# Nanobody variants against a bacterial HhH-GPD protein

The target is a bacterial HhH-GPD domain-containing protein, possibly just one domain of it. The nanobody sits on a mostly helical surface and its adjoining loops. All structures and binding outcomes here are computed predictions, not experimental measurements.

Target sequence: MYPRIFKLKFPRVEIAHWTDRYSYTGGDHPLEKLGAAARDRGYLRPTEFLALCRWKTARTVKQCSSNSAQQIQDATQLAFSTGDDRAKIGILRLLAGVDWATASVVLHFCDRQPYPILDFRALWSLGSKQPSSYTFDFWWAYTTFIRQLAGSTGHSMRTIDRALWQYSKEHQPPRRRGVGCRG

Starting nanobody: QVQLVESGGALVQPGGSLRLSCAASGFTFSSYPIRWYRQAPGKEREWVATISSVSVIAAYEDSVKGRFTISRDDARNTVYLQMNSLKPEDTAVYYCAKPNTRGGRILRTQSWGQGTQVTVSS

Folding the sequences together gives this model.
């Protein structure tokens, strides 16, 4: 039984409005195309993996680049091919430079099942404080909430993530983390 | 025909250790990841650990991390699960599994062993 810790800060009818305003530096269209290719292949190539990491944050790109091609292929193939959500995110987090947030990006763009991106802006738009450390139970509650939001509104995960991020970008008080950082 | 045979399950006291084995045949063992699952009475089968085929990637469910170690011996076509600091909550039938493939693509369906019973009680 999950506690009620998430509530959208804006009316559901406004999701399209906030998505249309989406202004994250560099955009995300190349990642949607990259993700579709990886989804069809069943794993990520090193350049694709690094593109996802860099899109999420420059902070860990050097660590992400230290993974071998074989490590990236094995971990992502295992994660994409299992039906077990604990295994999916746990396996991805074994890659150097991949925390909960970066693992959520990989699943969001590449997995056949719908996953939201863990991001401090998205959490803020849901009235949730970013925890000091993530757990599976927190991630799953978040994922379940966003899946229900997607189902009830007919919007895709990508659309909802854009809306949550953009609303926070325009309304959340500034933080000291880098401008344009996704996590 | 793919066969997976688990062994090593036993009754053990809390804090004890066991080493499970999964002997494999009927496929190119070194080419496949192997996974351990467990099923406690009245519960659904749950993932415990995975070991990759080529790179050294071993992943664990959070409740067993630091206590269990998965390993493989490709020369013997065997995967092991070393279980230390056993708790009553670890009581379950333990299964090893190999993902099925079609045309080189790993599928979500798996081939399963028959299981081995681990009981942790005082």
């Amino acid at each position: 039984m999950y506690p009620r810790i998430f509530k959208l800060k804006f009316p559901r009818v406004e999701i399209a409005h906030w998505t249309d305003r989406y202004s994250y530096t560099g955009g995300d269209h190349p990642l949607e195309k990259l993700g579709a290719a990886a989804r069809d292949r069943g794993y990520l190539r090193p350049t694709e993996f690094l593109a996802l990491c860099r899109w999420k944050t420059a902070r860990t790109v050097k660590q992400c680049s230290s993974n071998s091609a074989q490590q990236i292929q094995d971990a992502t193939q295992l994660a994409f091919s299992t039906g077990d959500d604990r295994a999916k995110i746990g396996i991805l987090r074994l890659l150097a430079g991949v925390d909960w947030a970066t693992a959520s990006v990989v699943l969001h763009f590449c997995d056949r099942q719908p996953y939201p991106i863990l991001d401090f802006r998205a959490l803020w738009s849901l009235g949730s404080k970013q925890p000091s450390s993530y757990t599976f139970d927190f991630w799953w509650a978040y994922t379940t909430f966003i899946r229900q939001l997607a189902g009830s509104t007919g919007h895709s995960m990508r659309t909802i993530d854009r809306a949550l991020w953009q609303y926070s970008k325009e309304h959340q008080p500034p933080r000291r983390r880098g401008v344009g950082c996704r996590g | 025909q793919v066969q997976l045979v688990e062994s090593g399950g036993a009754l053990v006291q809390p804090g004890g250790s066991l080493r499970l084995s999964c002997a494999a045949s009927g496929f190119t063992f070194s080419s496949y990841p192997i996974r351990w699952y467990r099923q406690a009475p009245g519960k659904e089968r749950e993932w415990v650990a995975t070991i990759s085929s080529v790179s050294v990637i071993a992943a664990y469910e959070d409740s067993v991390k630091g206590r269990f170690t998965i390993s493989r011996d490709d020369a013997r076509n065997t995967v092991y699960l070393q279980m230390n600091s056993l708790k009553p909550e670890d009581t379950a039938v333990y299964y090893c599994a190999k993902p099925n493939t079609r045309g080189g693509r790993i599928l979500r369906t798996q081939s399963w062993g028959q299981g081995t019973q681990v009981t942790v009680s005082s």

Numbering is sequential along each chain, not by an antibody scheme. Each design makes one substitution in the parent, the best nanobody so far, and is compared with it.

## CDR3 beside the target's Q77–G83 stretch

R108I gives a better predicted binder. The arginine hydrogen-bonds to the backbone of target T82 and forms a salt bridge with D111, but also lies near the target's positive K88. Isoleucine instead rests against target T82 and G83, while binder S55 loses contact with target Q71. Relief of charge repulsion may contribute, at least in this parent. I108 is carried forward.

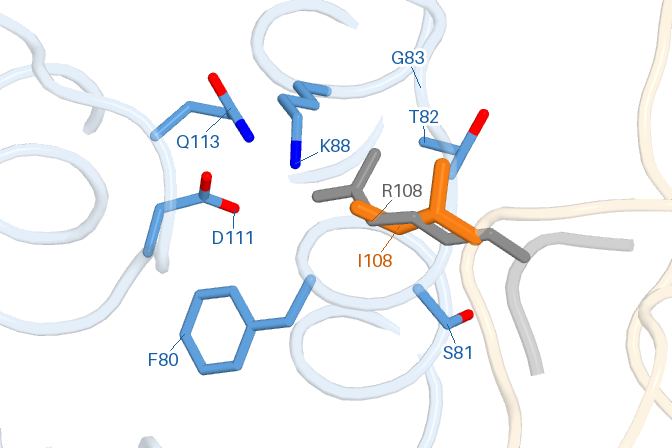
R108I near target T82, G83, K88 and D111, with the old side chain gray, the new one orange and target residues blue. The close-ups each come from a single predicted structure, whose polar contacts are dashed; the description keeps to bonds found in a majority of the models.

I108E is expected to be a far weaker binder. The nanobody can no longer be placed reliably, so there are no new contacts to read. Plausibly, a carboxylate is costly to desolvate where isoleucine lay against target T82 and G83.

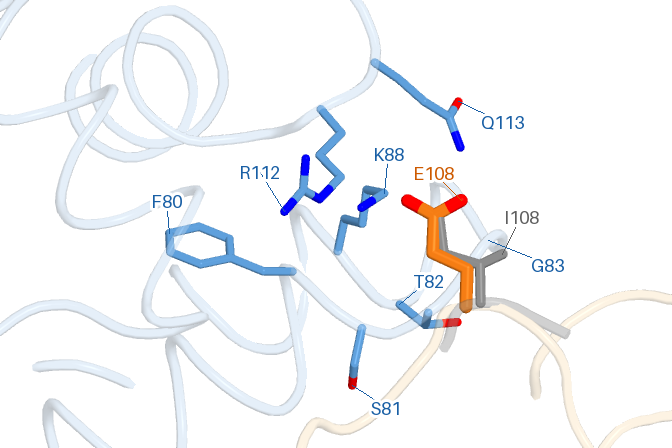
I108E with target T82, G83 and K88.

I106L makes a far better predicted binder and becomes the parent. Both isomers lie against target Q77 and S81, so the contacts do not explain the gain. Leucine, branching one carbon farther out, may fit this helical surface more comfortably.

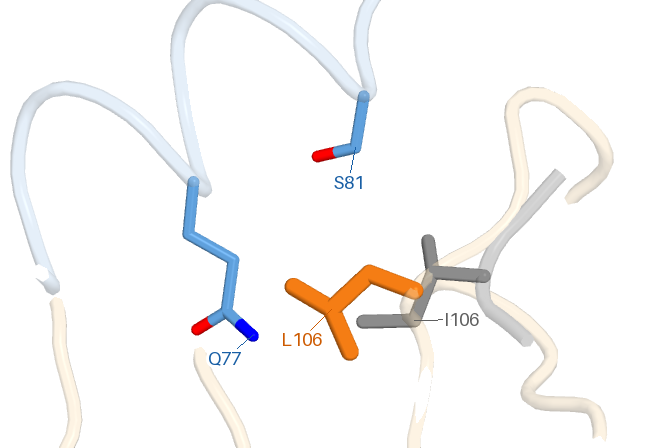
I106L beside target Q77 and S81.

## CDR2 at target Q70 and D74

With V54T, the nanobody is expected to be a stronger binder. Threonine keeps valine's shape and its contact with target Q70, and adds a hydrogen bond to target D74, the likely source of the gain. Elsewhere, binder S52 settles against target L78, and binder R105 loses its hydrogen bonds to the backbone of target R39 and D40. T54 is kept.

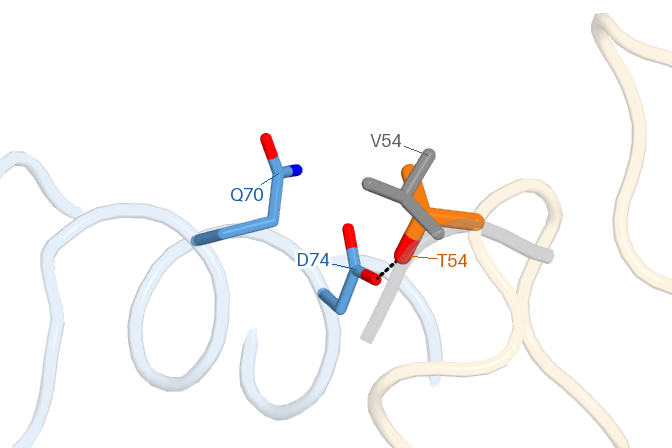
V54T beside target Q70 and D74.

## CDR3 at target R39–G42

R105Q leaves predicted binding about the same, and the parent stands. Arginine leans on target R41 and G42, close to the like charge of R112. Glutamine drops that charge, keeps the R41 contact and hydrogen-bonds to the backbone of target D40, while binder Y37 meets target D84. Together these changes bring no clear benefit.

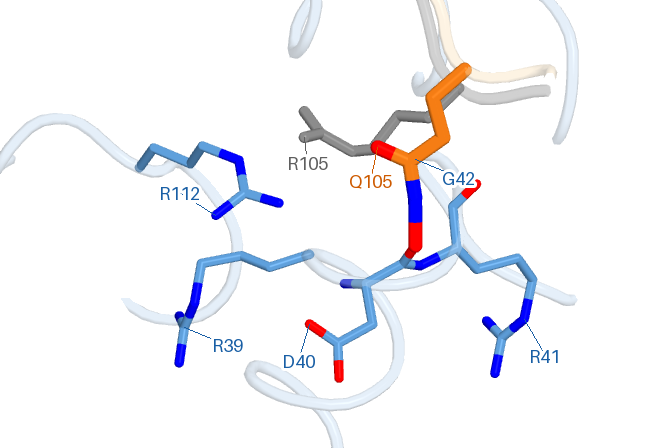
R105Q with target R39–G42 and R112.

## The CDR1 and CDR2 face

R35E is a poorer predicted binder and is dropped. Arginine hydrogen-bonds to target S81 and lies against T82, whereas the shorter glutamate only hydrogen-bonds to T82. Binder R105 also loses contact with target R41, and binder I108 with T82, suggesting that R35 helps seat CDR3.

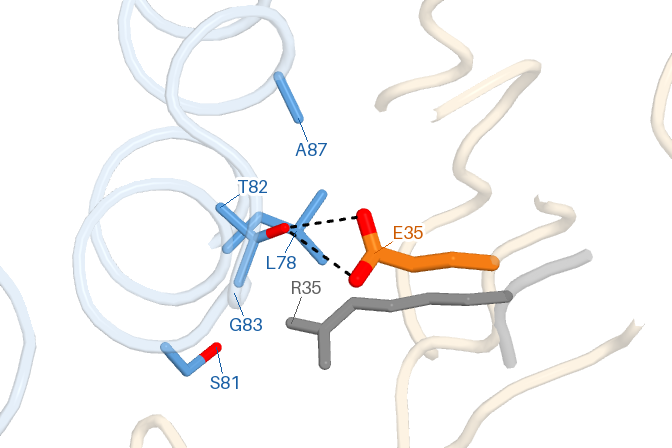
R35E near target L78, S81 and T82.

A58K makes little difference to predicted binding and is not retained. Alanine and lysine both merely graze target L94, so the longer side chain probably points into solvent.

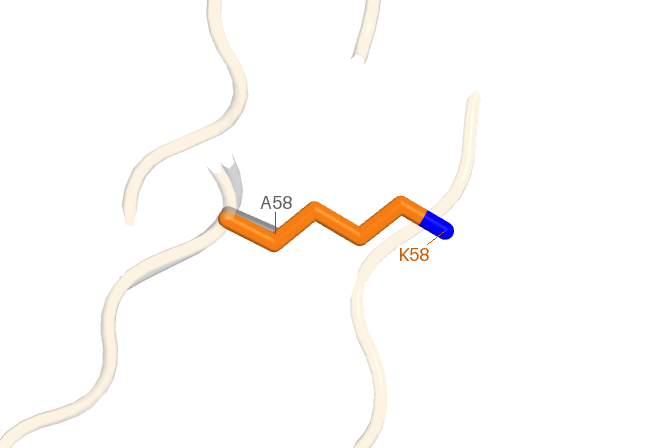
A58K, with no target residue close enough to draw.

## CDR3 at target Q77 and S81

L106H is expected to be a weaker binder. Where leucine sits against target Q77 and S81, histidine only brushes F80, S81 and R112. Binder R105 also exchanges its contacts with target R41 and G42 for a hydrogen bond to the D40 backbone. A flat, polar ring seems a poor replacement for leucine's aliphatic branch.

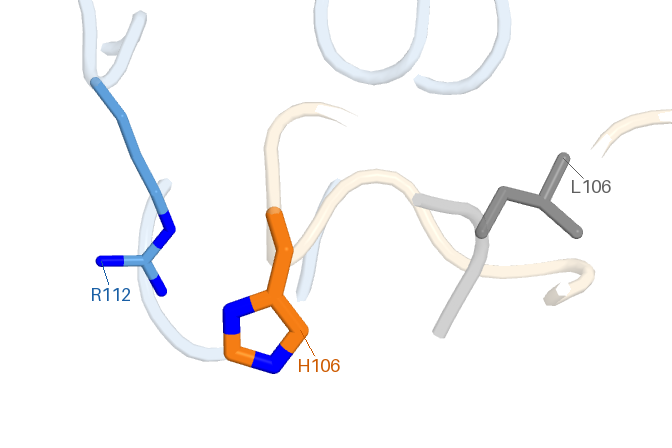
L106H near target R112, with the old binder laid onto the new pose.

L106S also yields a poorer predicted binder. The small, polar serine gives up leucine's packing and just skims target F80, S81 and R112. Binder T54 loses its packing against target Q70, and binder R105 against target G42; a salt bridge gained between binder E61 and target R86 does not compensate. Taken with isoleucine and histidine, this suggests that both hydrophobicity and shape matter here. L106 stays.

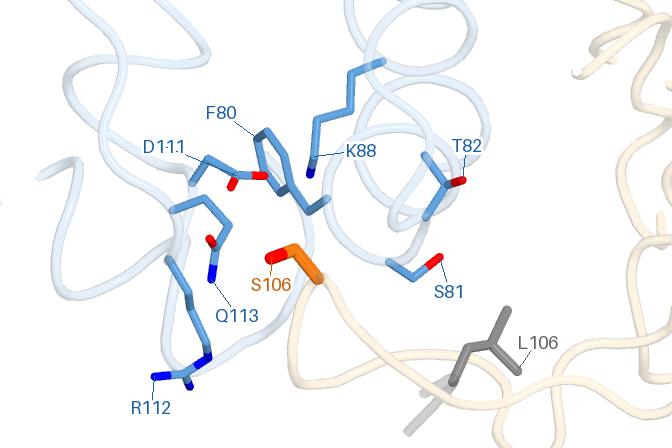
L106S near target F80, S81 and R112, with the old binder laid onto the new pose.

## CDR2 across the target helices

A59S is predicted to bind about as well as the parent, which keeps alanine. Either small side chain contacts target I91, and the loss of binder S52's contact with target L78 carries no evident cost.

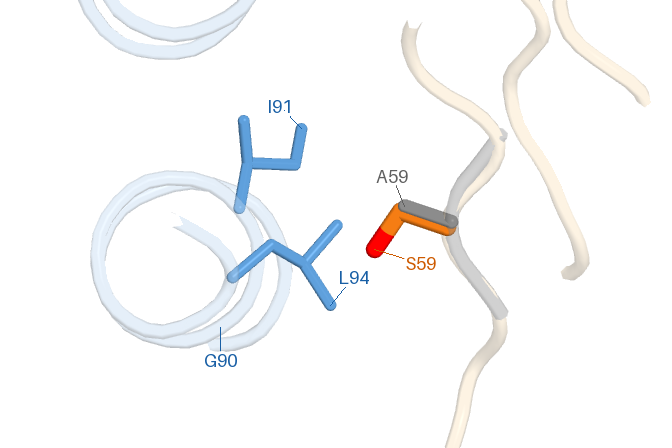
A59S with target G90, I91 and L94.

S52Y produces a far poorer predicted binder, with no dependable placement on the target. Serine hydrogen-bonds to target D74 and tucks against both D74 and L78. There is probably no room for an aromatic ring in that space, and S52 remains.

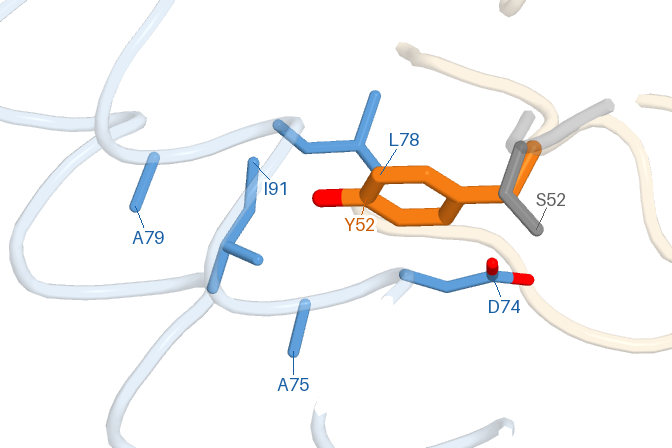
S52Y near target D74, A75 and L78, with the variant laid onto the parent's pose.

## CDR3 along the target loops

With I108M, predicted binding is essentially unchanged. In the current parent, isoleucine rests on target S81 and T82, and methionine does likewise, although binder S52 slips off target L78. The parent keeps isoleucine.

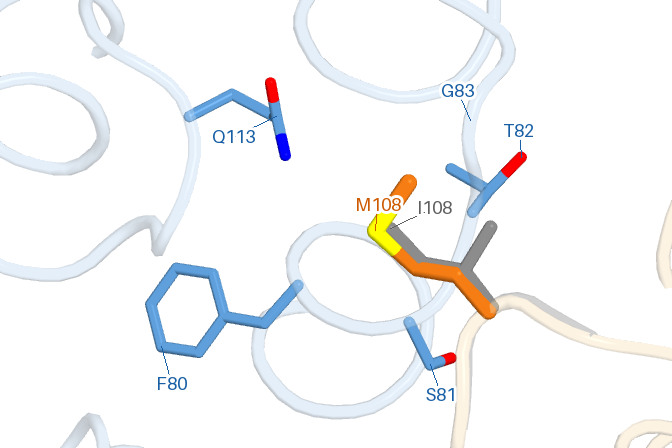
I108M beside target S81, T82 and G83.

I108V is neither a better nor a poorer predicted binder, and is not adopted. Valine maintains the contacts with target S81 and T82, so isoleucine's extra carbon appears dispensable.

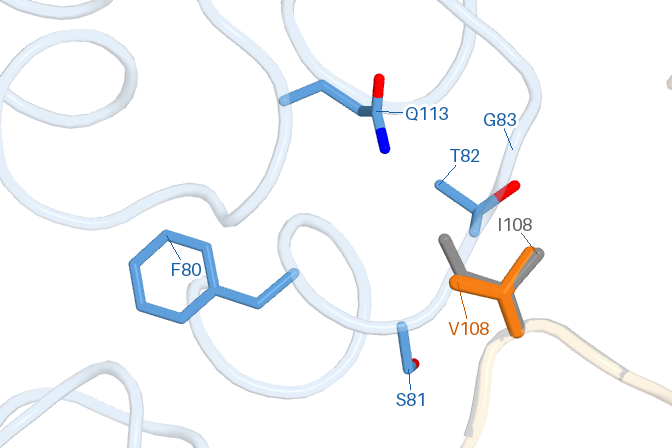
I108V beside target S81, T82 and G83.

R105M is expected to bind much like the parent. Methionine removes the charge near target R112, but trades arginine's packing against R41 and G42 for glancing contacts with target R39–G42 and R112. As with glutamine, either the effects cancel or this side chain contributes little. R105 stays.

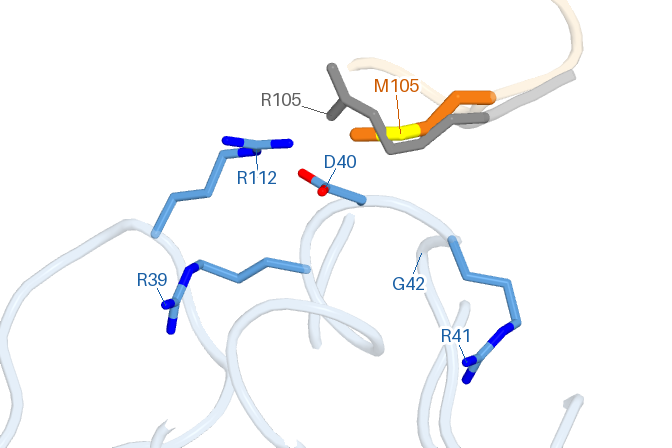
R105M with target R39–G42 and R112.

I108T leaves predicted binding level, and the parent in place. Threonine still lies against target S81 and T82, so this spot apparently accepts a hydroxyl.

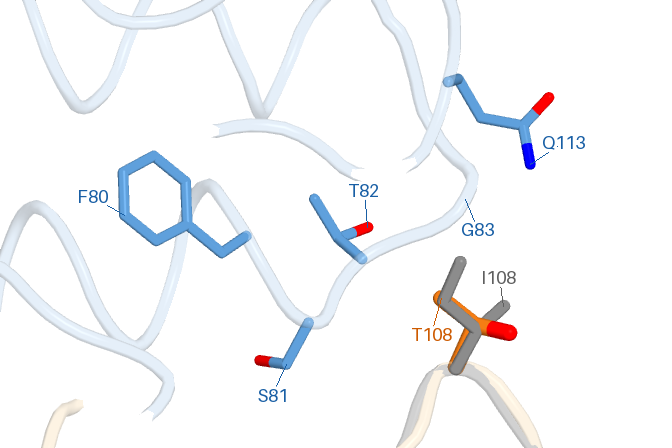
I108T near target S81, T82 and Q113.

I108R, which restores the starting residue, is a comparable predicted binder and does not replace the parent. Arginine loses isoleucine's packing and makes only light contact with target S81, T82, G83 and Q113, showing neither its earlier closeness to K88 nor its salt bridge to D111. Isoleucine's advantage therefore seems to depend on context, perhaps because L106 and T54 have altered how the loop sits.

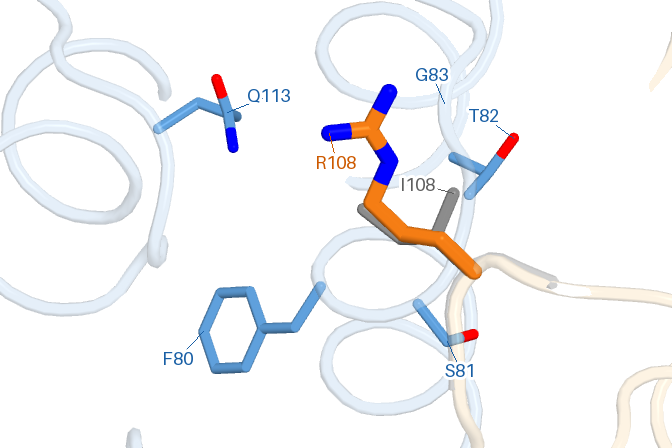
I108R near target S81, T82, G83 and Q113.

## The whole interface

The best design combines V54T, I106L and R108I. It is a far better predicted binder than the start, and its interface is modelled with confidence.

Best nanobody: QVQLVESGGALVQPGGSLRLSCAASGFTFSSYPIRWYRQAPGKEREWVATISSTSVIAAYEDSVKGRFTISRDDARNTVYLQMNSLKPEDTAVYYCAKPNTRGGRLLITQSWGQGTQVTVSS

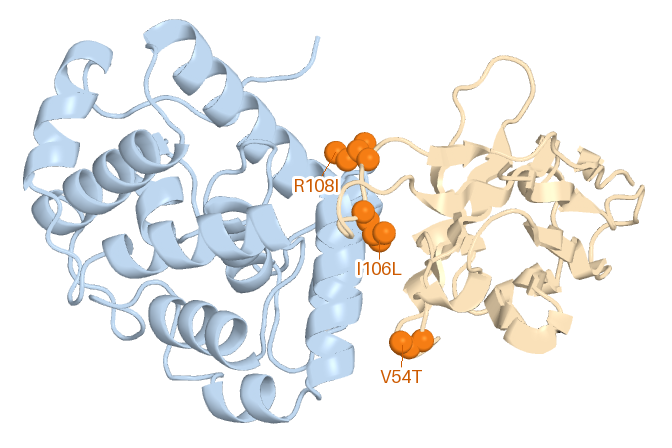
The whole complex, with the target pale blue, the binder pale orange and side chains that differ from the start as orange spheres.

The predictions favor a binder that fits closely along the target from Q70 to T82. That means leucine at binder position 106 against target Q77 and S81, and arginine at 35 reaching target S81 and T82. Small hydroxyl side chains suit binder positions 52 and 54, where both hydrogen-bond to target D74. Binder P33, T50 and I57 surround target L78, and binder W47 covers target D84 and A87, though none of these four is varied here.

Binder positions 58, 59 and 105 tolerate the alternatives tried, and 108 accepts isoleucine, methionine, valine or threonine, as well as arginine once L106 and T54 are present. The predictions argue against glutamate at 35 or 108, a bulky ring at 52, and polar or β-branched replacements for leucine at 106.